The target is a polyketide cyclase/dehydrase from Halobacteria.

Target sequence: MFDSGGCPSGSPAAGPNVFDDRLTPPGVPVVTMQEVTASRDVAADPESIRAGFEDMEAFMDAAGFDEVTVEGDRVTVERAIGLAELELTLEIVDSDDALTYEQVEGMFNEMTTTYRLDGADGETTITAQTQFELGGVIGAALDATLIKRQRTKELEDQLAYLEETATGT

Starting minibinder: NNLTKKERKELRKDLKLVRVFIPMNKIEIKEDKAALKDPELGLSEEEKEEIKWYIARYKKYIKHLKKVEKALIKALQ

Modelled complex:
Amino acid sequence: MFDSGGCPSGSPAAGPNVFDDRLTPPGVPVVTMQEVTASRDVAADPESIRAGFEDMEAFMDAAGFDEVTVEGDRVTVERAIGLAELELTLEIVDSDDALTYEQVEGMFNEMTTTYRLDGADGETTITAQTQFELGGVIGAALDATLIKRQRTKELEDQLAYLEETATGT
Amino acid sequence: NNLTKKERKELRKDLKLVRVFIPMNKIEIKEDKAALKDPELGLSEEEKEEIKWYIARYKKYIKHLKKVEKALIKALQ
């Protein structure tokens, strides 16, 4: 569930609220790449799962974005957050993985997401990994806890979509 | 007052981001509080403590983000 090395979720015996207050010094500028990984075992061949990437709008919709626009290799995603709006523009790039895209415009200094398929004989493990960096004074002032939780849910929902598309129905 | 054009642009980007993160934290707090009240989720005591940890962390982030927002607005004026 938690893949952050900065989260002490395994041992809160010493009072997690005090522990958390002491480990995140405010105002220190630290620029750190963050990483989220999600995986799912699917009872389908890799080729059936690859077909789930063909409808890029549906695939991105599965992550829970409010609006998705696909124009060739360029994808724009939007999420409404109260009165504010988060928008990312992504570009699908060539790679050895089943799918790779990068941010070309948005909230991150940089962001790359990859999806890898490993398997044969009706069994495939899908691994999604996103790496990102929050920049500026904001990235230094916050660890990425909220963003990592949201990115994890987004990836898990996309993997569930790939399973549903590949296995059935 | 003494901001270059590039520095002003970077501060406006930071301000826009802070204004997105504040409601993002508020939404997560609301959802986490709802999860603590939902008996159908069957949360273990450990899971409840983790959720309480997130809520406390997000509240501290909101306080810090509001201070940063205020400083950014002042710097841009």

Every structure and outcome here is a computed prediction, with no measured affinity behind it.

Does Y54A, in the binder's second helix, outperform the starting design?

Prediction: No, it falls far short. Tyr54 lies against the target's Thr145 and Arg149, and with alanine there the binder cannot be placed reliably. A lone methyl group probably leaves too much of that surface uncovered. The starting design stays.

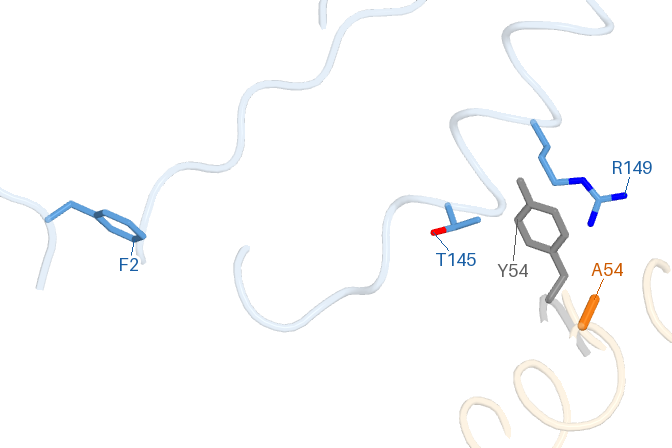
Y54A near the target's Thr145 and Arg149, with the old side chain gray, the new one orange and target residues blue. Each close-up shows one of several predicted models, with close polar atoms joined by dashes; the text counts only contacts that most of the models share.

Would you keep or drop Y61H, also in the second helix?

Prediction: Keep it; modelled binding improves. Like tyrosine, histidine touches the target's Leu142 and hydrogen-bonds to Asp143. Nearby, the binder's Arg57 now rests against Asp143, and its His64 gains a hydrogen bond to the backbone of target Ala141. The smaller ring may let these neighbors settle closer. This becomes the best design so far.

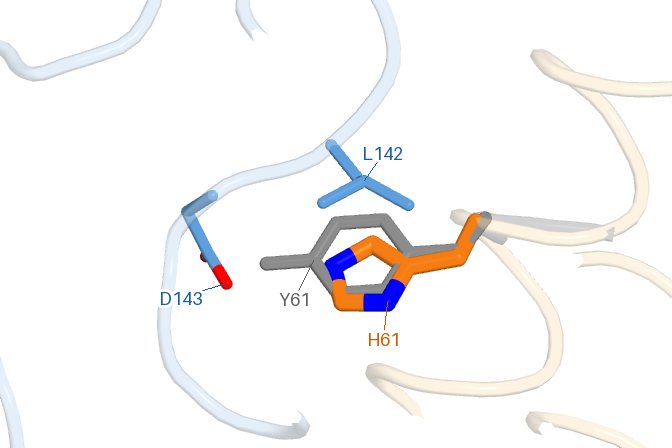
Y61H beside target Leu142 and Asp143, with the old binder laid onto the new pose.

Should I prioritize P23I, in the first helix?

Prediction: Yes; expected binding rises. Both residues touch the target's Ile81, and the gain comes despite lost contacts between binder Val18 and target Ile138 and between binder Arg57 and target Asp143. Proline interrupts a helix's backbone hydrogen bonding, so isoleucine may steady the helix while remaining a nonpolar partner. P23I is carried forward with Y61H.

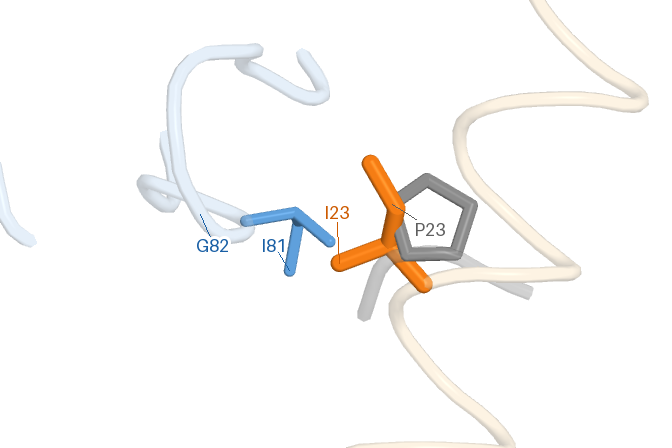
P23I beside target Ile81 and Gly82.

Could you tell me whether Y54H makes the binder weaker or stronger?

Prediction: Much weaker, as modelled. In the best design so far, Tyr54 reaches the target's Pro8, Thr145 and Arg149, whereas histidine holds no lasting contact. The binder shifts, gaining backbone hydrogen bonds elsewhere but losing the bond from its Glu28 to target Gln150. This ring is probably too short and polar to replace tyrosine, which stays.

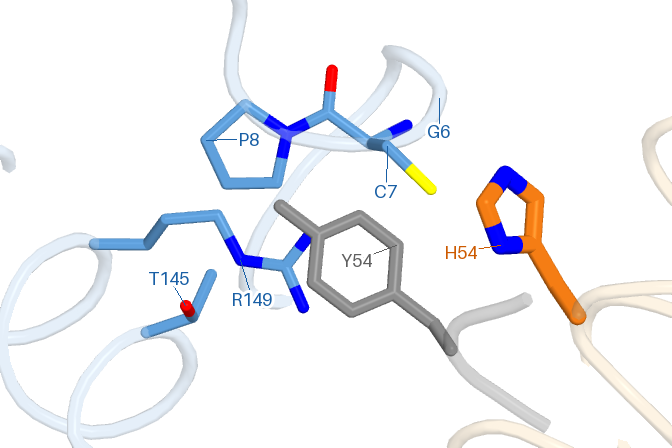
Y54H near target Pro8, Thr145 and Arg149.

How does H61Y rate: helps, hurts or neutral?

Prediction: It hurts greatly, so His61 stays. Tyrosine keeps histidine's contact with the target's Leu142 and its hydrogen bond to Asp143, and even adds a bond to Thr145. However, the binder's Leu65 loses touch with target Ala141. The larger ring may hold that end of the helix away, though the contacts alone do not explain so large a drop.

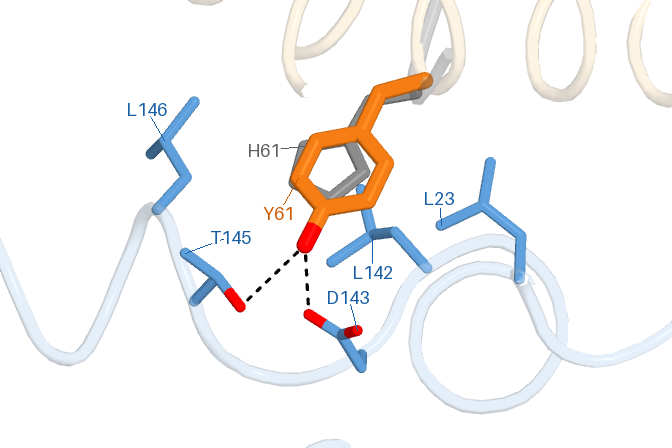
H61Y among target Leu142, Asp143 and Thr145, with the old binder laid onto the new pose.

Does Y54L outperform the best design so far?

Prediction: No, it underperforms and is set aside. Leucine keeps contact with the target's Arg149 but misses Pro8 and Thr145, and a new salt bridge from binder Glu28 to Arg149 does not compensate. Taken with alanine and histidine, this suggests that the site needs both tyrosine's reach and its broad, largely nonpolar face.

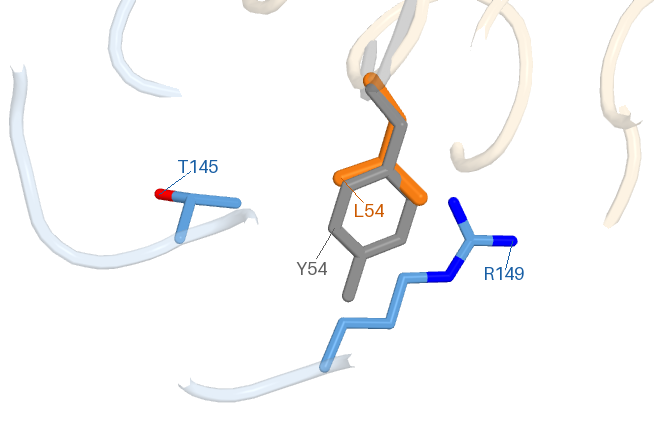
Y54L beside target Thr145 and Arg149, with the old binder laid onto the new pose.

Would you keep or drop L65I, in the second helix?

Prediction: Drop it; computed binding suffers. Leu65 touches the target's Ala141 and Leu142, while isoleucine reaches only Leu142. The binder's His61 also loses its hydrogen bond to target Asp143. The two side chains are equal in size, so branching nearer the backbone is the likely cause.

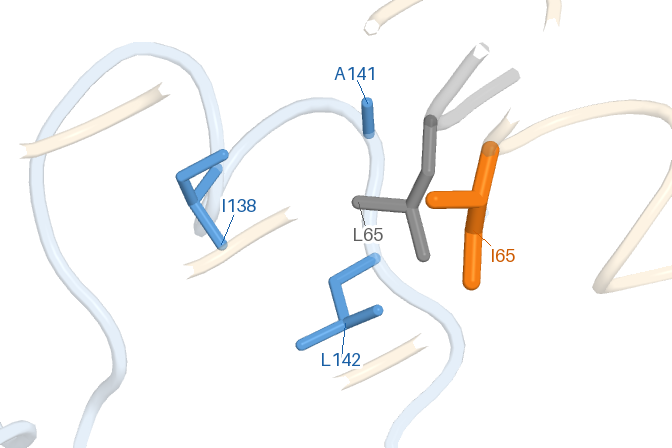
L65I near target Ile138, Ala141 and Leu142.

Should I prioritize L17F, in the first helix?

Prediction: No; expected binding falls, and Leu17 stays. Leucine touches the target's Met107 and Ile138. Phenylalanine keeps Met107 but trades Ile138 for Leu86, while binder Lys13 gains a salt bridge to target Glu105. The flat, rigid ring may fit this nonpolar patch less snugly than leucine does.

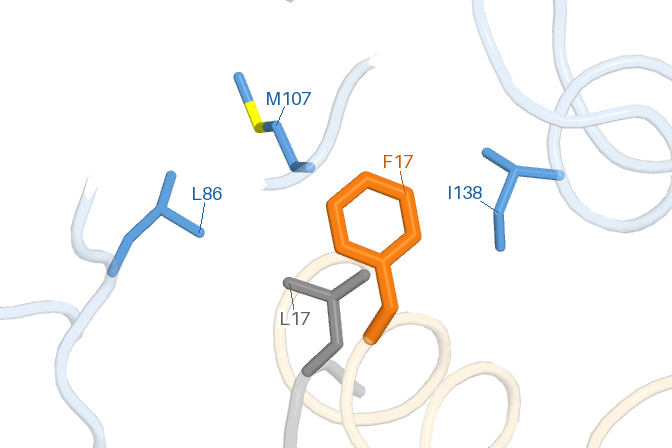
L17F among target Leu86, Met107 and Ile138.

Could you tell me whether H64F, in the second helix, weakens or strengthens the binder?

Prediction: It weakens modelled binding and is dropped. His64 both touches the target's Ala141 and hydrogen-bonds to its backbone. Phenylalanine keeps the touch but has no ring nitrogen to make the bond, and binder Leu65 also loses Ala141. The polar half of histidine's role therefore seems to matter.

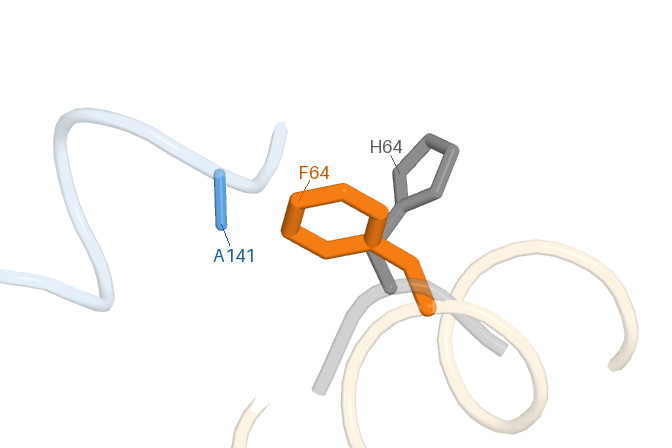
H64F beside target Ala141.

How does H61N rate: helps, hurts or neutral?

Prediction: It hurts, so histidine remains. Asparagine still touches the target's Leu142 but makes no hydrogen bond to Asp143. Its amide can donate such bonds but probably falls short here. With tyrosine also faring worse, the position appears to want a donor of intermediate size.

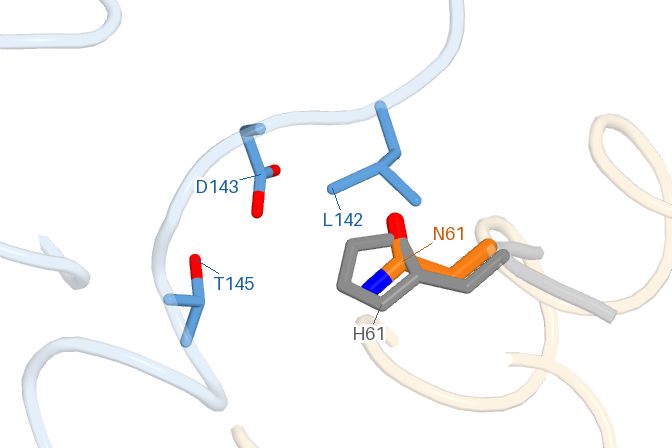
H61N near target Leu142, Asp143 and Thr145.

Does V68F, further along the second helix, outperform the best design so far?

Prediction: No, the two are on par, and Val68 stays. Valine touches the target's Val137, while phenylalanine also reaches Pro25, Ala140 and Ala141 as the binder shifts. Any benefit from the added surface may be offset by that movement.

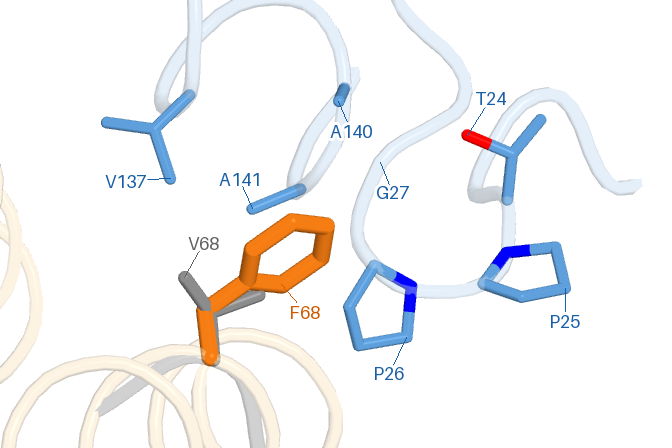
V68F near target Pro25, Val137, Ala140 and Ala141, with the old binder laid onto the new pose.

Would you keep or drop I27Q, in the first helix?

Prediction: Either way; computed binding hardly moves. Ile27 only grazes the target's Ile81 and Gly82, and glutamine just brushes Gly82. So little is buried that a polar replacement probably costs little. Isoleucine is retained.

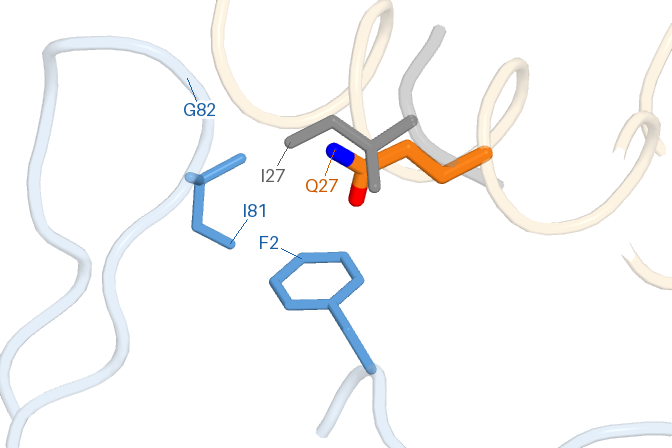
I27Q near target Ile81 and Gly82.

Should I prioritize D14W, also in the first helix?

Prediction: No; expected binding falls, and Asp14 stays. Aspartate touches the target's Val137, and tryptophan adds Ile138. But the binder shifts, its Leu17 and Phe21 both lose Ile138, and its His61 loses the hydrogen bond to target Asp143. The bulky ring seems to gain its contact by displacing better ones.

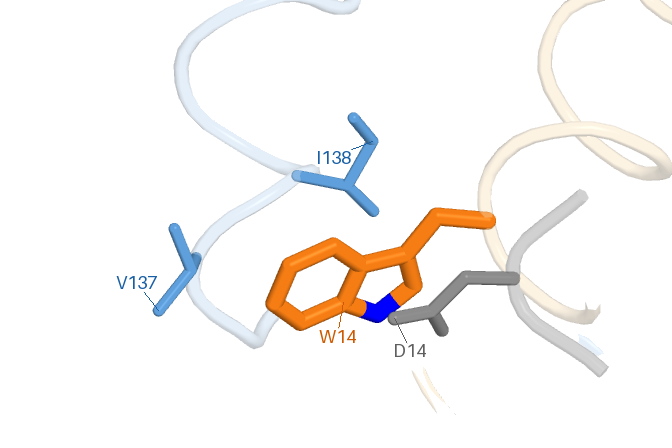
D14W beside target Val137 and Ile138.

Could you tell me whether M24Y, in the first helix, makes the binder weaker or stronger?

Prediction: Stronger, as modelled. Tyrosine meets the same target residues as methionine: Ile81, Leu86 and Leu146. The binder's Phe21 now reaches Leu86 too, although its Glu28 loses the hydrogen bond to target Gln150. A broad, rigid ring may fill this hydrophobic patch better than a flexible chain. M24Y joins P23I and Y61H in the best design so far.

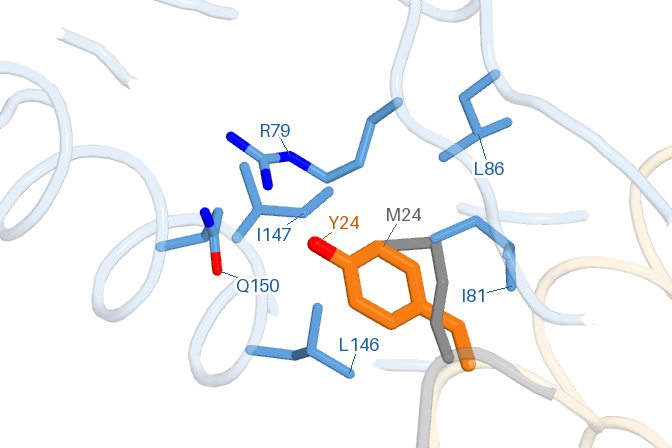
M24Y among target Ile81, Leu86, Leu146 and Gln150.

How does Y58Q, in the second helix, rate: helps, hurts or neutral?

Prediction: It hurts greatly and is dropped. Tyr58 rests against the target's Leu146 and hydrogen-bonds to Arg149, whereas the glutamine variant finds no dependable placement on the target. Glutamine can form hydrogen bonds, but it probably cannot match the ring's nonpolar surface and the reach of its hydroxyl.

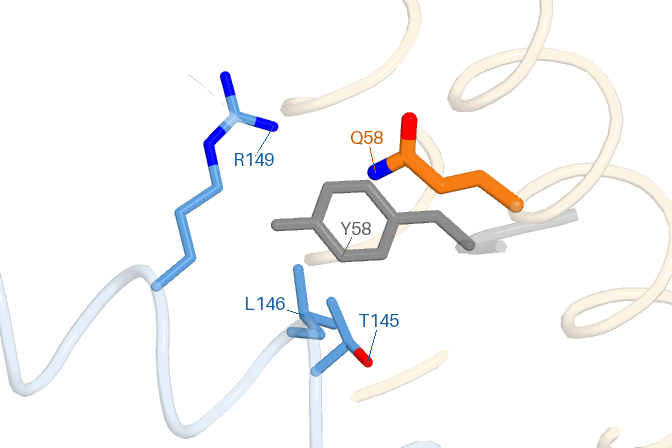
Y58Q near target Thr145, Leu146 and Arg149.

With Tyr24 now in the binder, does H61Y outperform the best design so far?

Prediction: No, it underperforms, and His61 stays. Here histidine hydrogen-bonds to both the side chain and backbone of the target's Asp143. Tyrosine still touches Leu142 and Asp143 but makes neither bond. The binder shifts, separating its Val18, Phe21 and Leu65 from target Val137, Ile138 and Ala141, respectively. Again, the larger ring appears to disturb the surrounding fit.

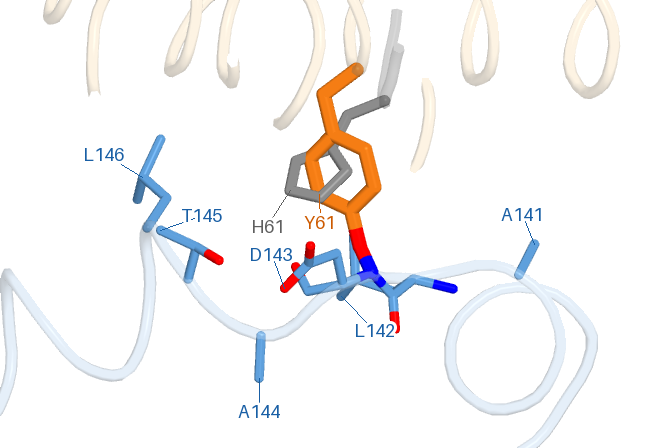
H61Y near target Ala141, Leu142, Asp143 and Thr145.

The best design overall carries P23I/M24Y/Y61H. It is predicted to bind far better than the starting design, with a confidently modelled interface.

Final sequence: NNLTKKERKELRKDLKLVRVFIIYNKIEIKEDKAALKDPELGLSEEEKEEIKWYIARYKKHIKHLKKVEKALIKALQ

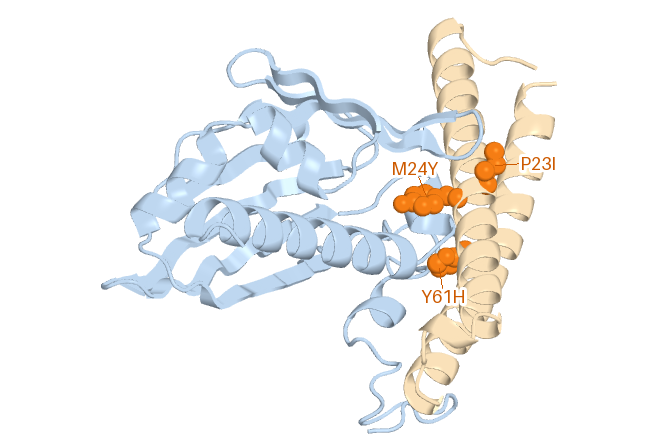
The whole final complex, with the target pale blue, the binder pale orange and side chains that differ from the start as orange spheres.

What does this target want from a binder?

Along the binder's first helix, the predictions favor well-fitted hydrophobic side chains. Leu17 meets the target's Ile138, Phe21 sits among Leu86, Met107, Ile138, Leu142 and Ile147, and Tyr24 covers Ile81, Leu86 and Leu146. At binder position 23, isoleucine is preferred to proline.

Along the second helix, they favor rings that combine surface contact with polar groups. Tyr54 and Tyr58 serve the target's Thr145, Leu146 and Arg149, and replacing either can be very costly. His61 hydrogen-bonds to target Asp143 and His64 to the backbone of target Ala141, with Leu65 nestled alongside. Salt bridges from binder Asp32 to target Arg149 and from binder Arg57 to target Asp143 complete the interface, though neither was tested directly.

The predictions argue against shrinking binder positions 54 or 58, placing bulky rings at 14 or 17, using tyrosine or asparagine at 61, removing the hydrogen bond at 64, or using isoleucine at 65. Positions 27 and 68 tolerate the edits tried without gain. Throughout, a side chain that preserves its neighbors' fit tends to fare better than one that simply touches more of the target.